The target is a STAS/SEC14 domain-containing protein from Streptomycetaceae.

Target sequence: MTTELDRDDFGRITHDPATGRLELEWFESTANMTDQDFRRSLDRLAELAEEHRPRHVVIDVTLFGFAPGPDTAHWREETIIPRYNDAGIEKFGFVMPPGSPPSGEPVPEPGADFPTGWFASRAALEAWLKQP

Starting minibinder sequence: MEEPKDPKEAWEKAKELLAEKAKERGIEVPKNIVLKEFMKKYREIAKDDPEFAKEVRPYLLVYFGIALGILPALRERAQ

The predicted pose of the binder on its target:
Amino acid sequence: MTTELDRDDFGRITHDPATGRLELEWFESTANMTDQDFRRSLDRLAELAEEHRPRHVVIDVTLFGFAPGPDTAHWREETIIPRYNDAGIEKFGFVMPPGSPPSGEPVPEPGADFPTGWFASRAALEAWLKQP
Amino acid sequence: MEEPKDPKEAWEKAKELLAEKAKERGIEVPKNIVLKEFMKKYREIAKDDPEFAKEVRPYLLVYFGIALGILPALRERAQ
Repeated sequence: MTTELDRDDFGRITHDPATGRLELEWFESTANMTDQDFRRSLDRLAELAEEHRPRHVVIDVTLFGFAPGPDTAHWREETIIPRYNDAGIEKFGFVMPPGSPPSGEPVPEPGADFPTGWFASRAALEAWLKQP
Repeated sequence: MEEPKDPKEAWEKAKELLAEKAKERGIEVPKNIVLKEFMKKYREIAKDDPEFAKEVRPYLLVYFGIALGILPALRERAQ
């Protein structure tokens, strides 16, 4: 059973304890997002990952319209990724719109203990998440 | 190698290139376009314009890699 844990102007976070999945879905309003808004949203996702200890985290970026600056990108790598490690995340996946470049084999981001992949369909993401 | 290192710069450049090529075809591109609509218009143009696709792809890959944190996978595919 999937439950919405949080929602703001920029996205919603849902949790399915049966599959151990935490998902952030970005909204179209992210086209007007700031770096501060982005950091707040990722802080919230990390807080919920620490609380619920999901096996998998999914971010749906199909409606995403924002790009962080380099300081914020470094902040995510230095601050958020270690929190995902401590929360015990096993796989991290992005849902991309159709036509996105092929993902290749998922590999860890810098500093991550878990592989990250991106997929042009939910079906492809689901197939990957089911692999051992 | 002229890869942008700033995900914000890469996204803005990708949108700029799309808007320029779309204008030539009478296709409107909103300034606040989201990724799904960007990719739809990008694919429509890239289907008939491989040089446009080659020009935009590096910026998209930087955006995906740095903004989304998948840089190692992007470096392997950029070769």

Every structure and every effect on binding described here comes from computation, not from measurement.

What happens when the starting binder takes the mutations K36R and L71P? K36, in helix 2, makes a backbone hydrogen bond with target T62 and rests against target L63 and P97. L71, in a loop, has no lasting contact.

Result: The candidate ranks higher and becomes the working design. R36 keeps the backbone bond and the P97 contact, while P71 settles against target V107 and W118. Binder L68 also gains a backbone hydrogen bond to W118, though a few other contacts lapse. The proline's new nonpolar packing is a plausible cause, but neither mutation is tested alone.

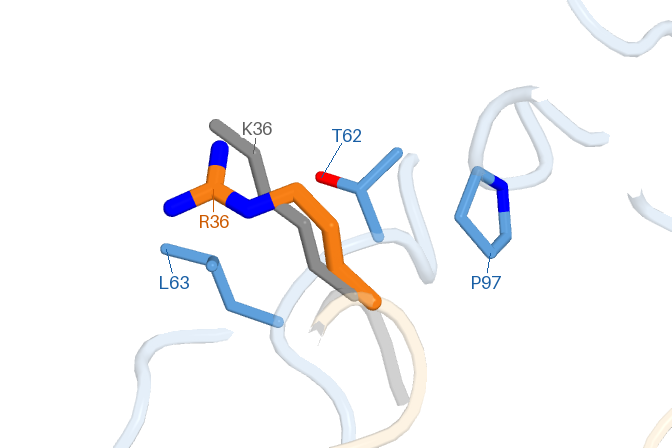
K36R beside target T62, L63 and P97, with the old side chain gray, the new one orange and target residues blue. Only one of the repeated predictions is pictured each time, with dashes for its possible hydrogen bonds; only those that persist from model to model count as bonds in the text.

Can arginine replace binder L35? This helix 2 leucine lies against target P97 and pairs its backbone with that of target F64.

Result: Predicted binding is far weaker with L35R, and no reliable bound arrangement emerges. The surroundings are largely nonpolar, so burying a charge here is probably costly.

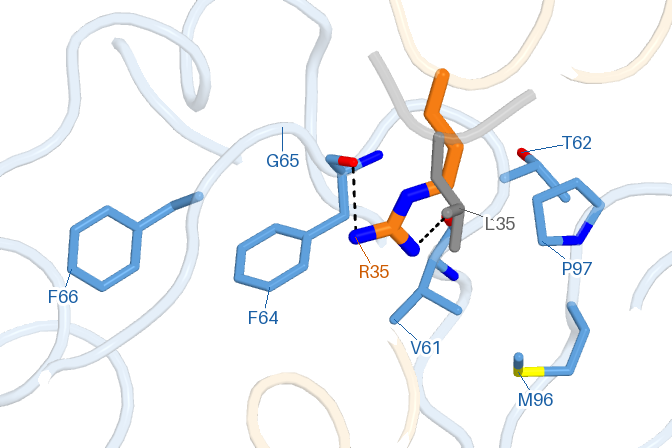
L35R among target V61, F64, M96 and P97.

How does the binder fare with L35V, F64Y and L68I together? L35 holds target F64 and P97. In helix 3, binder F64 covers target M96 and P101, while L68 touches target V61 and M96 and bonds to W118.

Result: The candidate ranks much lower, and the model cannot place it with confidence. Valine and isoleucine branch close to the backbone, and tyrosine adds a hydroxyl. Any of these could spoil a close nonpolar fit.

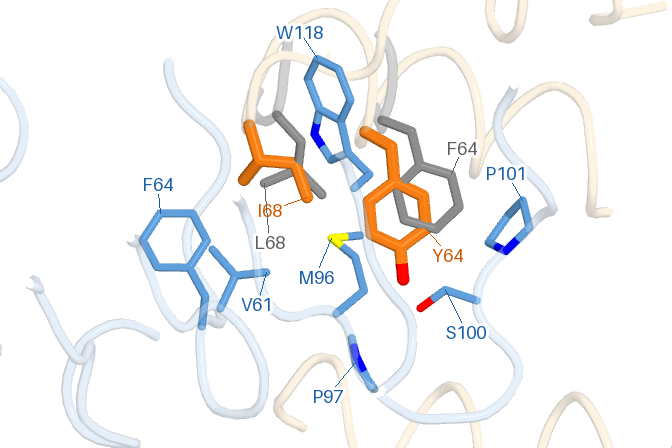
L68I and F64Y near target V61, M96, P101 and W118.

What about M39F, L68M and I70V? Binder M39, in helix 2, touches only target P97. L68 sits against target V61 and M96, and the loop residue I70 leans on target W118.

Result: The modelled interface improves, and all three mutations enter the working design. F39 spreads across target P97, G99, S100 and P101. M68 adds target F64 to its neighbours, and V70 stays on W118. An aromatic ring suits a flat stretch of proline and glycine, and flexible methionine can adapt to a hydrophobic hollow, though their separate contributions are unknown.

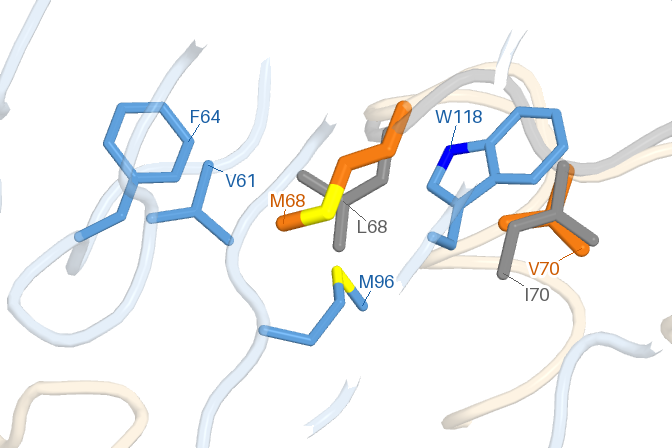
L68M and I70V with target V61, F64, M96 and W118.

The next candidate combines L35W, F64I and R77Q, so how does it compare? Binder L35 now nestles among target V61, F64 and P97. Binder F64 lies over target M96, S100 and P101, and R77 in helix 4 only grazes target S103 and G104.

Result: It underperforms badly in silico. W35 keeps the leucine's contacts and adds M96, but I64 retains only P101, Q77 has no stable partner, and binder M68 loses M96. The bulky tryptophan may crowd its neighbours, or the missing phenylalanine ring may leave a gap.

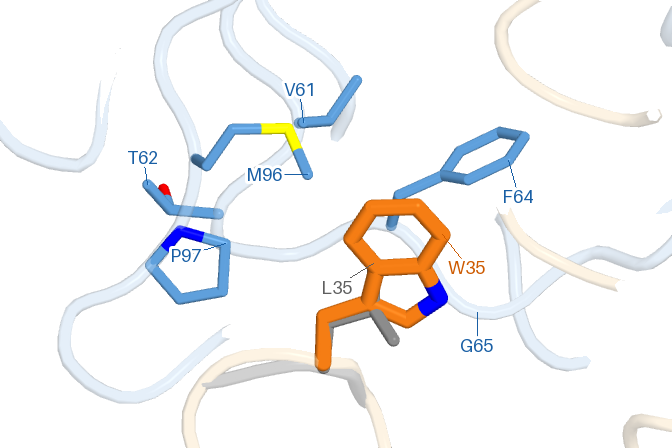
L35W beside target V61, F64, M96 and P97.

What follows from the smaller side chains of W11F and L35A? Binder W11, in helix 1, rests on target A67, and L35 fills the space by target V61, F64 and P97.

Result: By the model, this candidate is far less likely to bind, and its position on the target is uncertain. Alanine probably leaves much of the leucine's space empty, although the change at W11 may also matter.

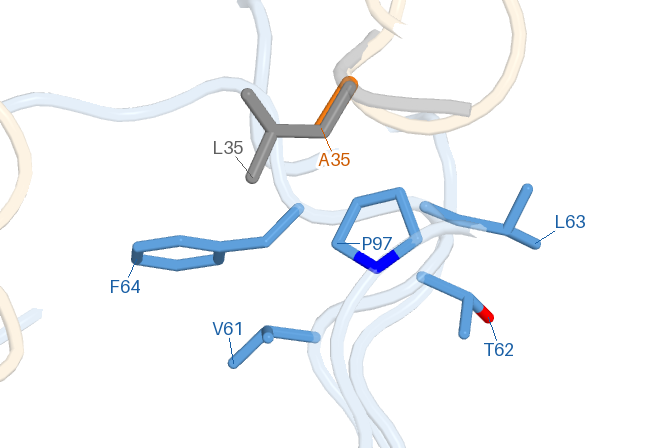
L35A with target V61, L63, F64 and P97.

And what of the aromatic pair D6W and L35Y? Binder D6, in the opening loop, touches target P70, while L35 has the same nonpolar neighbours as before.

Result: The ranking drops sharply, with no dependable model of the complex. Tyrosine may be too large or too polar for the leucine's site. That would fit a need for leucine's particular shape, but D6W could contribute.

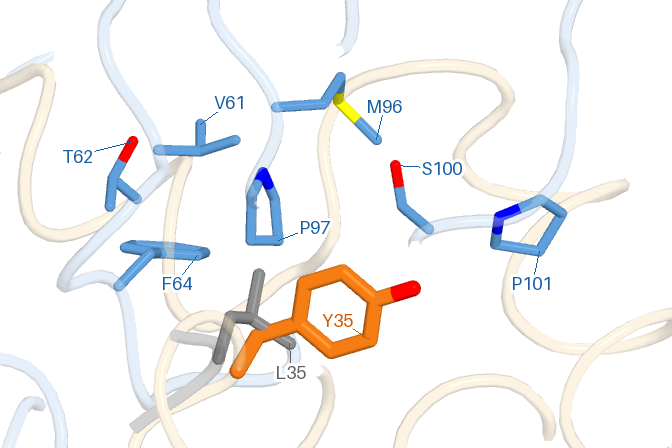
L35Y laid onto the earlier design's pose, near target V61, F64, M96 and P97.

Does the interface respond to D6T and V34A? Binder D6 contacts target P70. V34, in the loop before helix 2, fits against target E28, L63, F64 and G65.

Result: Predicted binding is much weaker, and the model finds no convincing placement. Trimming valine to alanine likely removes packing right beside the backbone bonds of binder residues 35 and 36, though the effect of D6T cannot be separated out.

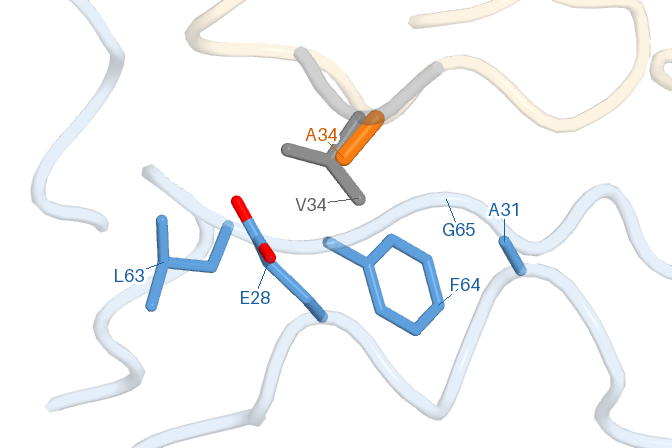
V34A next to target E28, L63, F64 and G65.

What does V70D do by itself? The binder's valine sits against the ring of target W118.

Result: The modelled interface deteriorates. D70 makes no lasting contact, and although binder M68 now packs against W118, binder P7 and L61 lose contacts elsewhere. A carboxylate is probably a poor substitute for a nonpolar group beside a tryptophan ring.

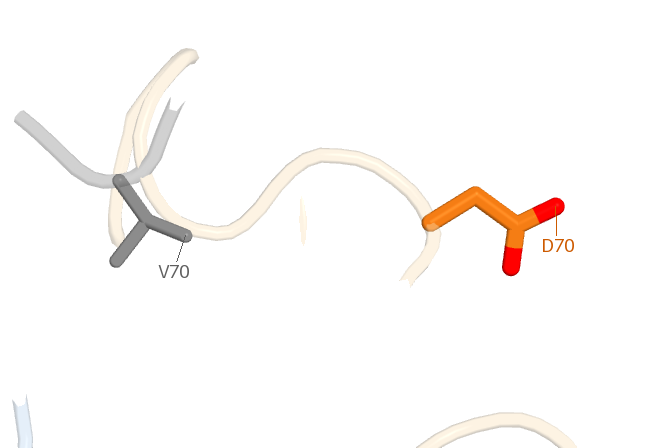
V70D, with the old binder laid onto the new pose and no target residue near enough to draw.

How do K8H, V34A and G69S work together? Binder K8, in helix 1, forms a salt bridge with target D35, hydrogen-bonds to the backbone of target A67 and lies along target A67, P68 and G69. V34 fits against target E28 and L63 to G65. The binder's loop residue G69 only brushes target R76, E109 and W118.

Result: The candidate ranks far lower. S69 gains hydrogen bonds to R76 and E109, but H8 and A34 scarcely reach their old partners. The new bonds apparently cannot make up for the lost salt bridge and packing.

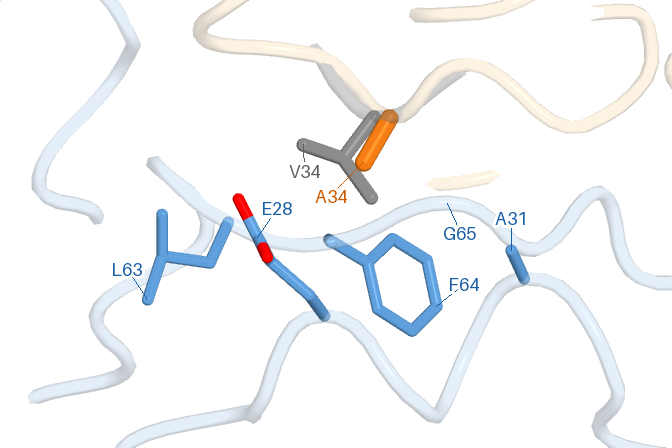
V34A with target E28, A31, L63, F64 and G65.

Where do R36L, A67Q and R77F leave the design? Binder R36 bonds through its backbone to target T62 and touches target L63. Binder A67, in helix 3, meets target P68, and R77 skims target S103 and G104.

Result: Predicted binding is weaker. L36 keeps the backbone bond and packs against T62, L63 and P97, Q67 stays on P68, and F77 just grazes target P102. Binder P7 loses target G69 and P70, and binder R43 stops packing against target P98. The contacts at the mutated sites do not explain the decline.

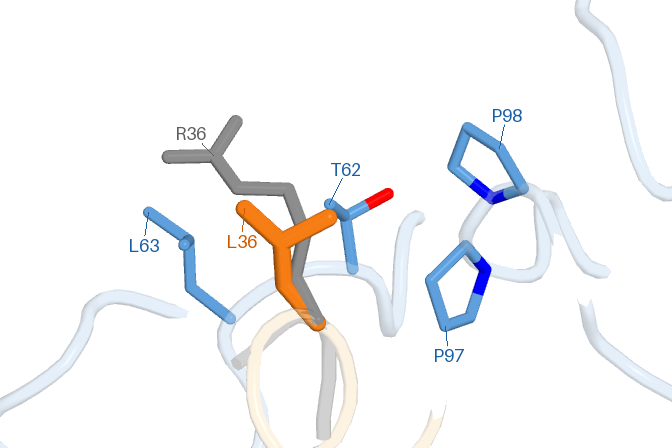
R36L beside target T62, L63, P97 and P98.

What is the effect of K8E, N32R and Y63A? Binder K8 pairs with target D35. The binder's loop residue N32 touches target A31 and hydrogen-bonds to target N32. Binder Y63, in helix 3, bonds to the backbone of target F66 and rests on target A67.

Result: The modelled interface deteriorates severely. R32 finds a hydrogen bond to the A31 backbone, but E8 loses the salt bridge and A63 has no steady partner. Repulsion between E8 and D35 and removal of the tyrosine's hydrogen bond are both plausible causes.

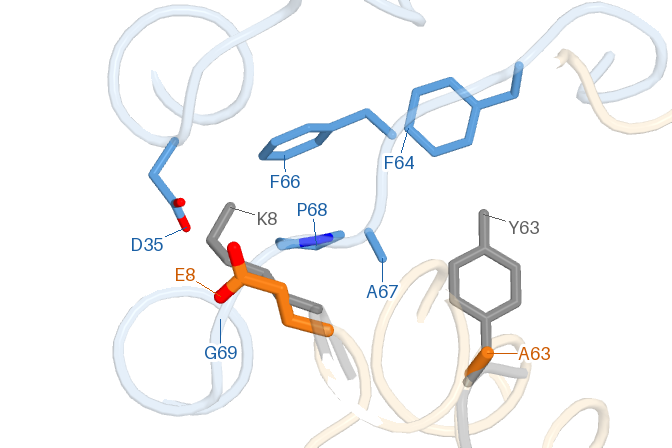
K8E and Y63A near target D35, F66, A67 and P68.

What happens when F39S and F64I replace two of the binder's phenylalanines? F39 covers target P97 and G99 to P101, and binder F64 lies over target M96, S100 and P101.

Result: The candidate is much less likely to bind, by the model. S39 reaches only P97, while I64 touches M96 and W118 but leaves P101. The two rings probably act as a broad cover for this proline-rich loop, which the smaller side chains cannot supply.

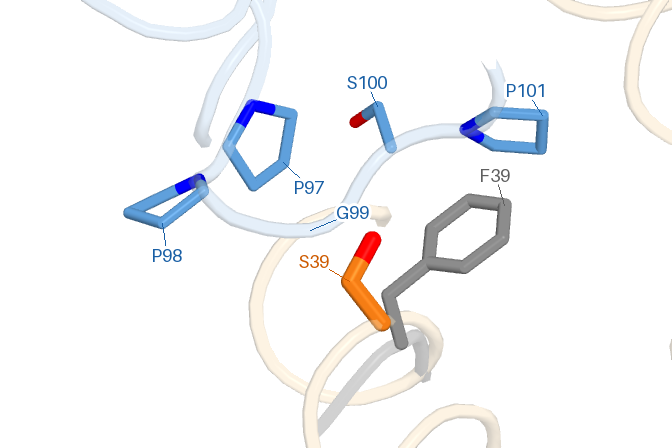
F39S along the target loop from P97 to P101.

Does the single mutation A67T make a difference? The binder's alanine touches target P68.

Result: It outperforms the working design in silico and takes its place. T67 still meets P68, and binder P7 now touches that proline too, while binder R43 gives up its packing against target P98. Threonine's modest extra bulk may make a snugger fit, but the contacts offer little explanation.

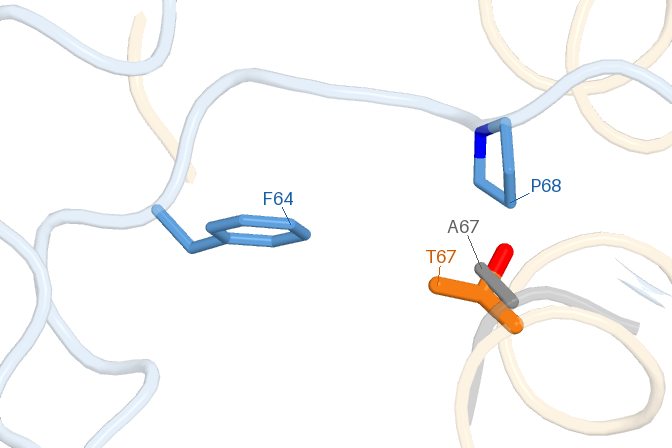
A67T beside target F64 and P68.

What if V70A shortens the binder side chain that leans on target W118?

Result: The ranking is essentially unchanged, and the working design keeps its valine. A70 still reaches W118, although binder L74 loses target S103. Set beside the aspartate variant, this suggests that nonpolar character matters more here than size.

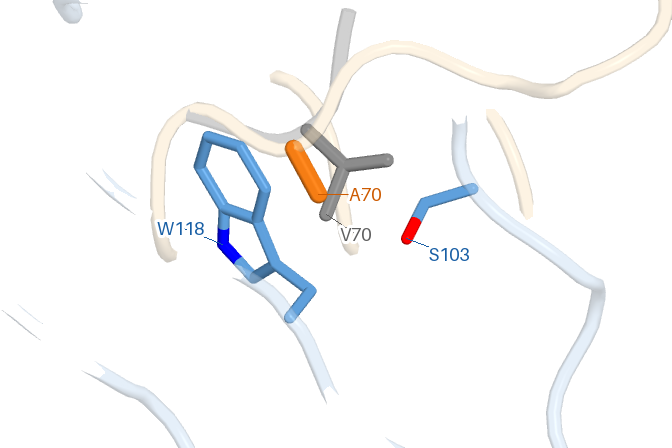
V70A near target S103 and W118.

How does the pair K8R and M68Q fare? Binder K8 bonds to target D35 and the A67 backbone. M68 lies among target V61, F94 and M96, with a backbone hydrogen bond to target W118.

Result: Predicted binding is far weaker. R8 preserves the salt bridge and the hydrogen bond, whereas Q68 touches only F94 and loses the W118 bond. A polar amide in a hydrophobic hollow is the likelier cause, though it is not tested alone.

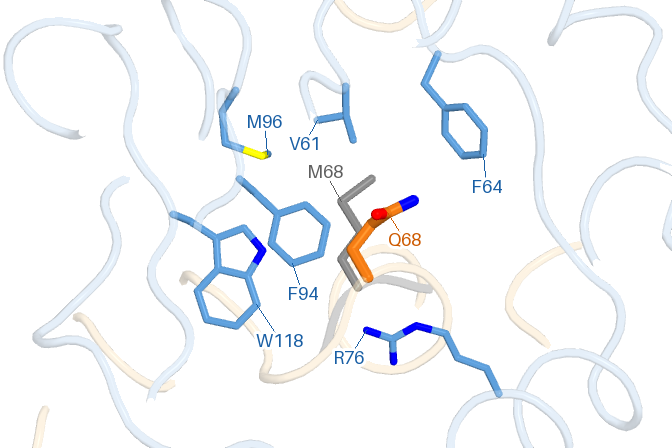
M68Q among target V61, F94, M96 and W118.

Does E9I matter? Binder E9 sits in helix 1 with no persistent contact with the target.

Result: Predicted binding is about the same, and the mutation is not kept. I9 also stays clear of the target, which probably explains why so different a side chain changes so little.

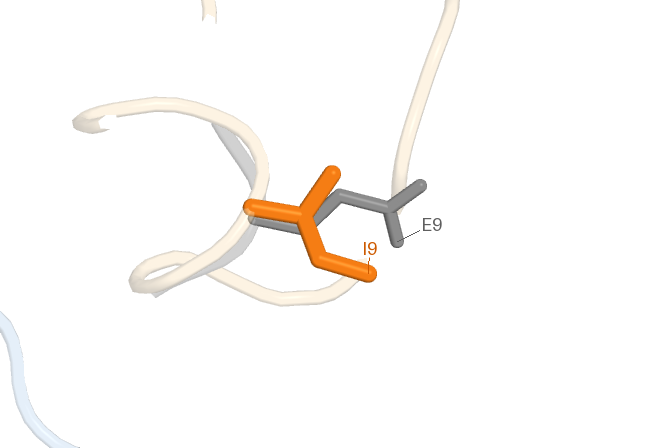
E9I, with no target residue close enough to be shown.

What does an aromatic ring do in P71F? The binder's proline rests against target V107 and W118.

Result: The candidate ranks lower. F71 holds neither contact, and binder L74 loses target S103. Leucine also made no lasting contact from this position, so proline's compact ring or its constraint on the loop seems to matter more than hydrophobic bulk.

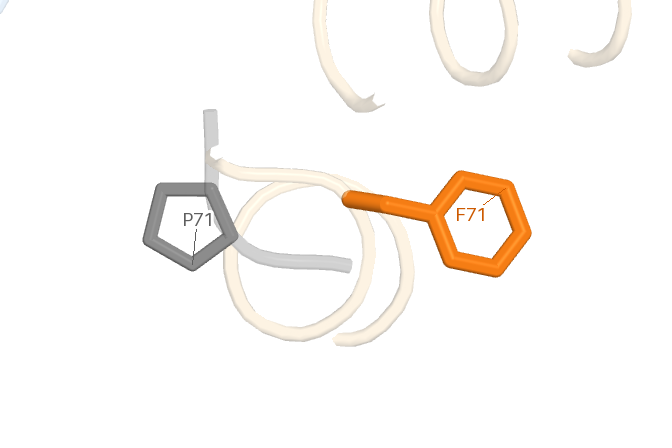
P71F, with the old binder laid onto the new pose and no target residue within drawing range.

What comes of P58Y, V70A and A73E? Binder P58 in helix 3 and A73 in helix 4 have no steady target contacts, while V70 touches target W118.

Result: The candidate underperforms by a wide margin in silico. A70 still touches W118, and Y58 and E73 gain no partners. Since V70A alone is neutral, suspicion falls on the other two or on the combination. The contacts give no reason, and an effect on the binder's own fold is only a guess.

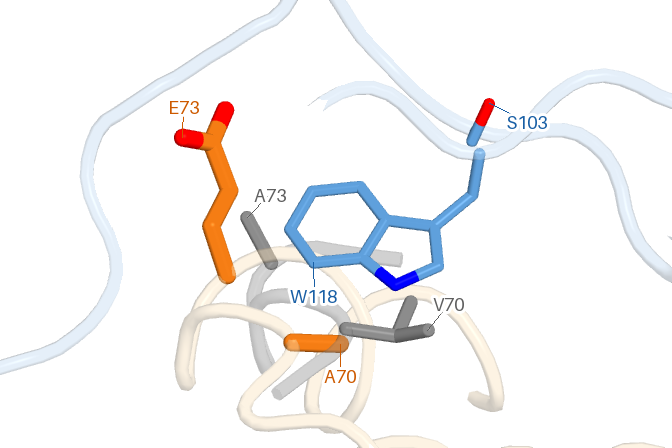
V70A and A73E near target S103 and W118.

The best design overall carries K36R, M39F, A67T, L68M, I70V and L71P. It ranks far above the starting binder, and its interface is predicted with confidence.

Final sequence: MEEPKDPKEAWEKAKELLAEKAKERGIEVPKNIVLREFFKKYREIAKDDPEFAKEVRPYLLVYFGITMGVPPALRERAQ

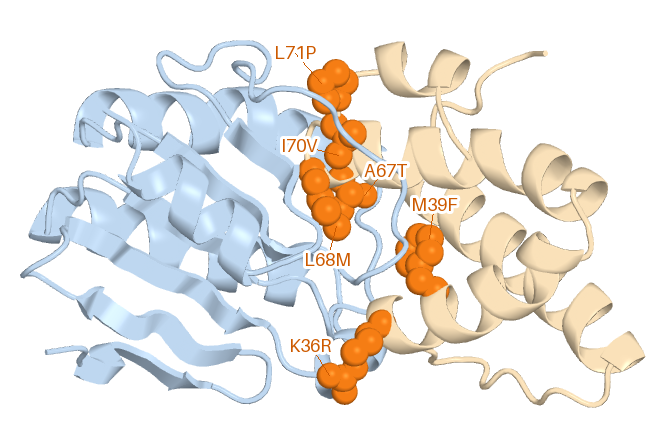
The whole final complex, with the target pale blue, the binder pale orange and side chains that differ from the start as orange spheres.

The predictions favor a closely fitted nonpolar core against this target. Binder V34 and L35 sit against the target loop from V61 to G65, where the backbones of binder residues 35 and 36 bond to target F64 and T62. Every candidate that replaces V34 or L35 ranks far lower, although only L35R is tested alone. The favored designs have phenylalanines at binder positions 39 and 64 over the target's M96 to P101 stretch, and methionine at 68 among target V61, F94 and M96. Beside target W118, they prefer a small nonpolar residue at binder position 70 and proline at 71.

Around that core, the predictions favor keeping binder K8 opposite target D35, keeping Y63 for its hydrogen bond to the target F66 backbone, and placing threonine at binder position 67 against target P68. They argue against charged or polar side chains in the nonpolar sites, against shrinking the aromatic rings, and against assuming that added bulk or new hydrogen bonds will repay lost packing. Even positions that do not touch the target may not all be free to change.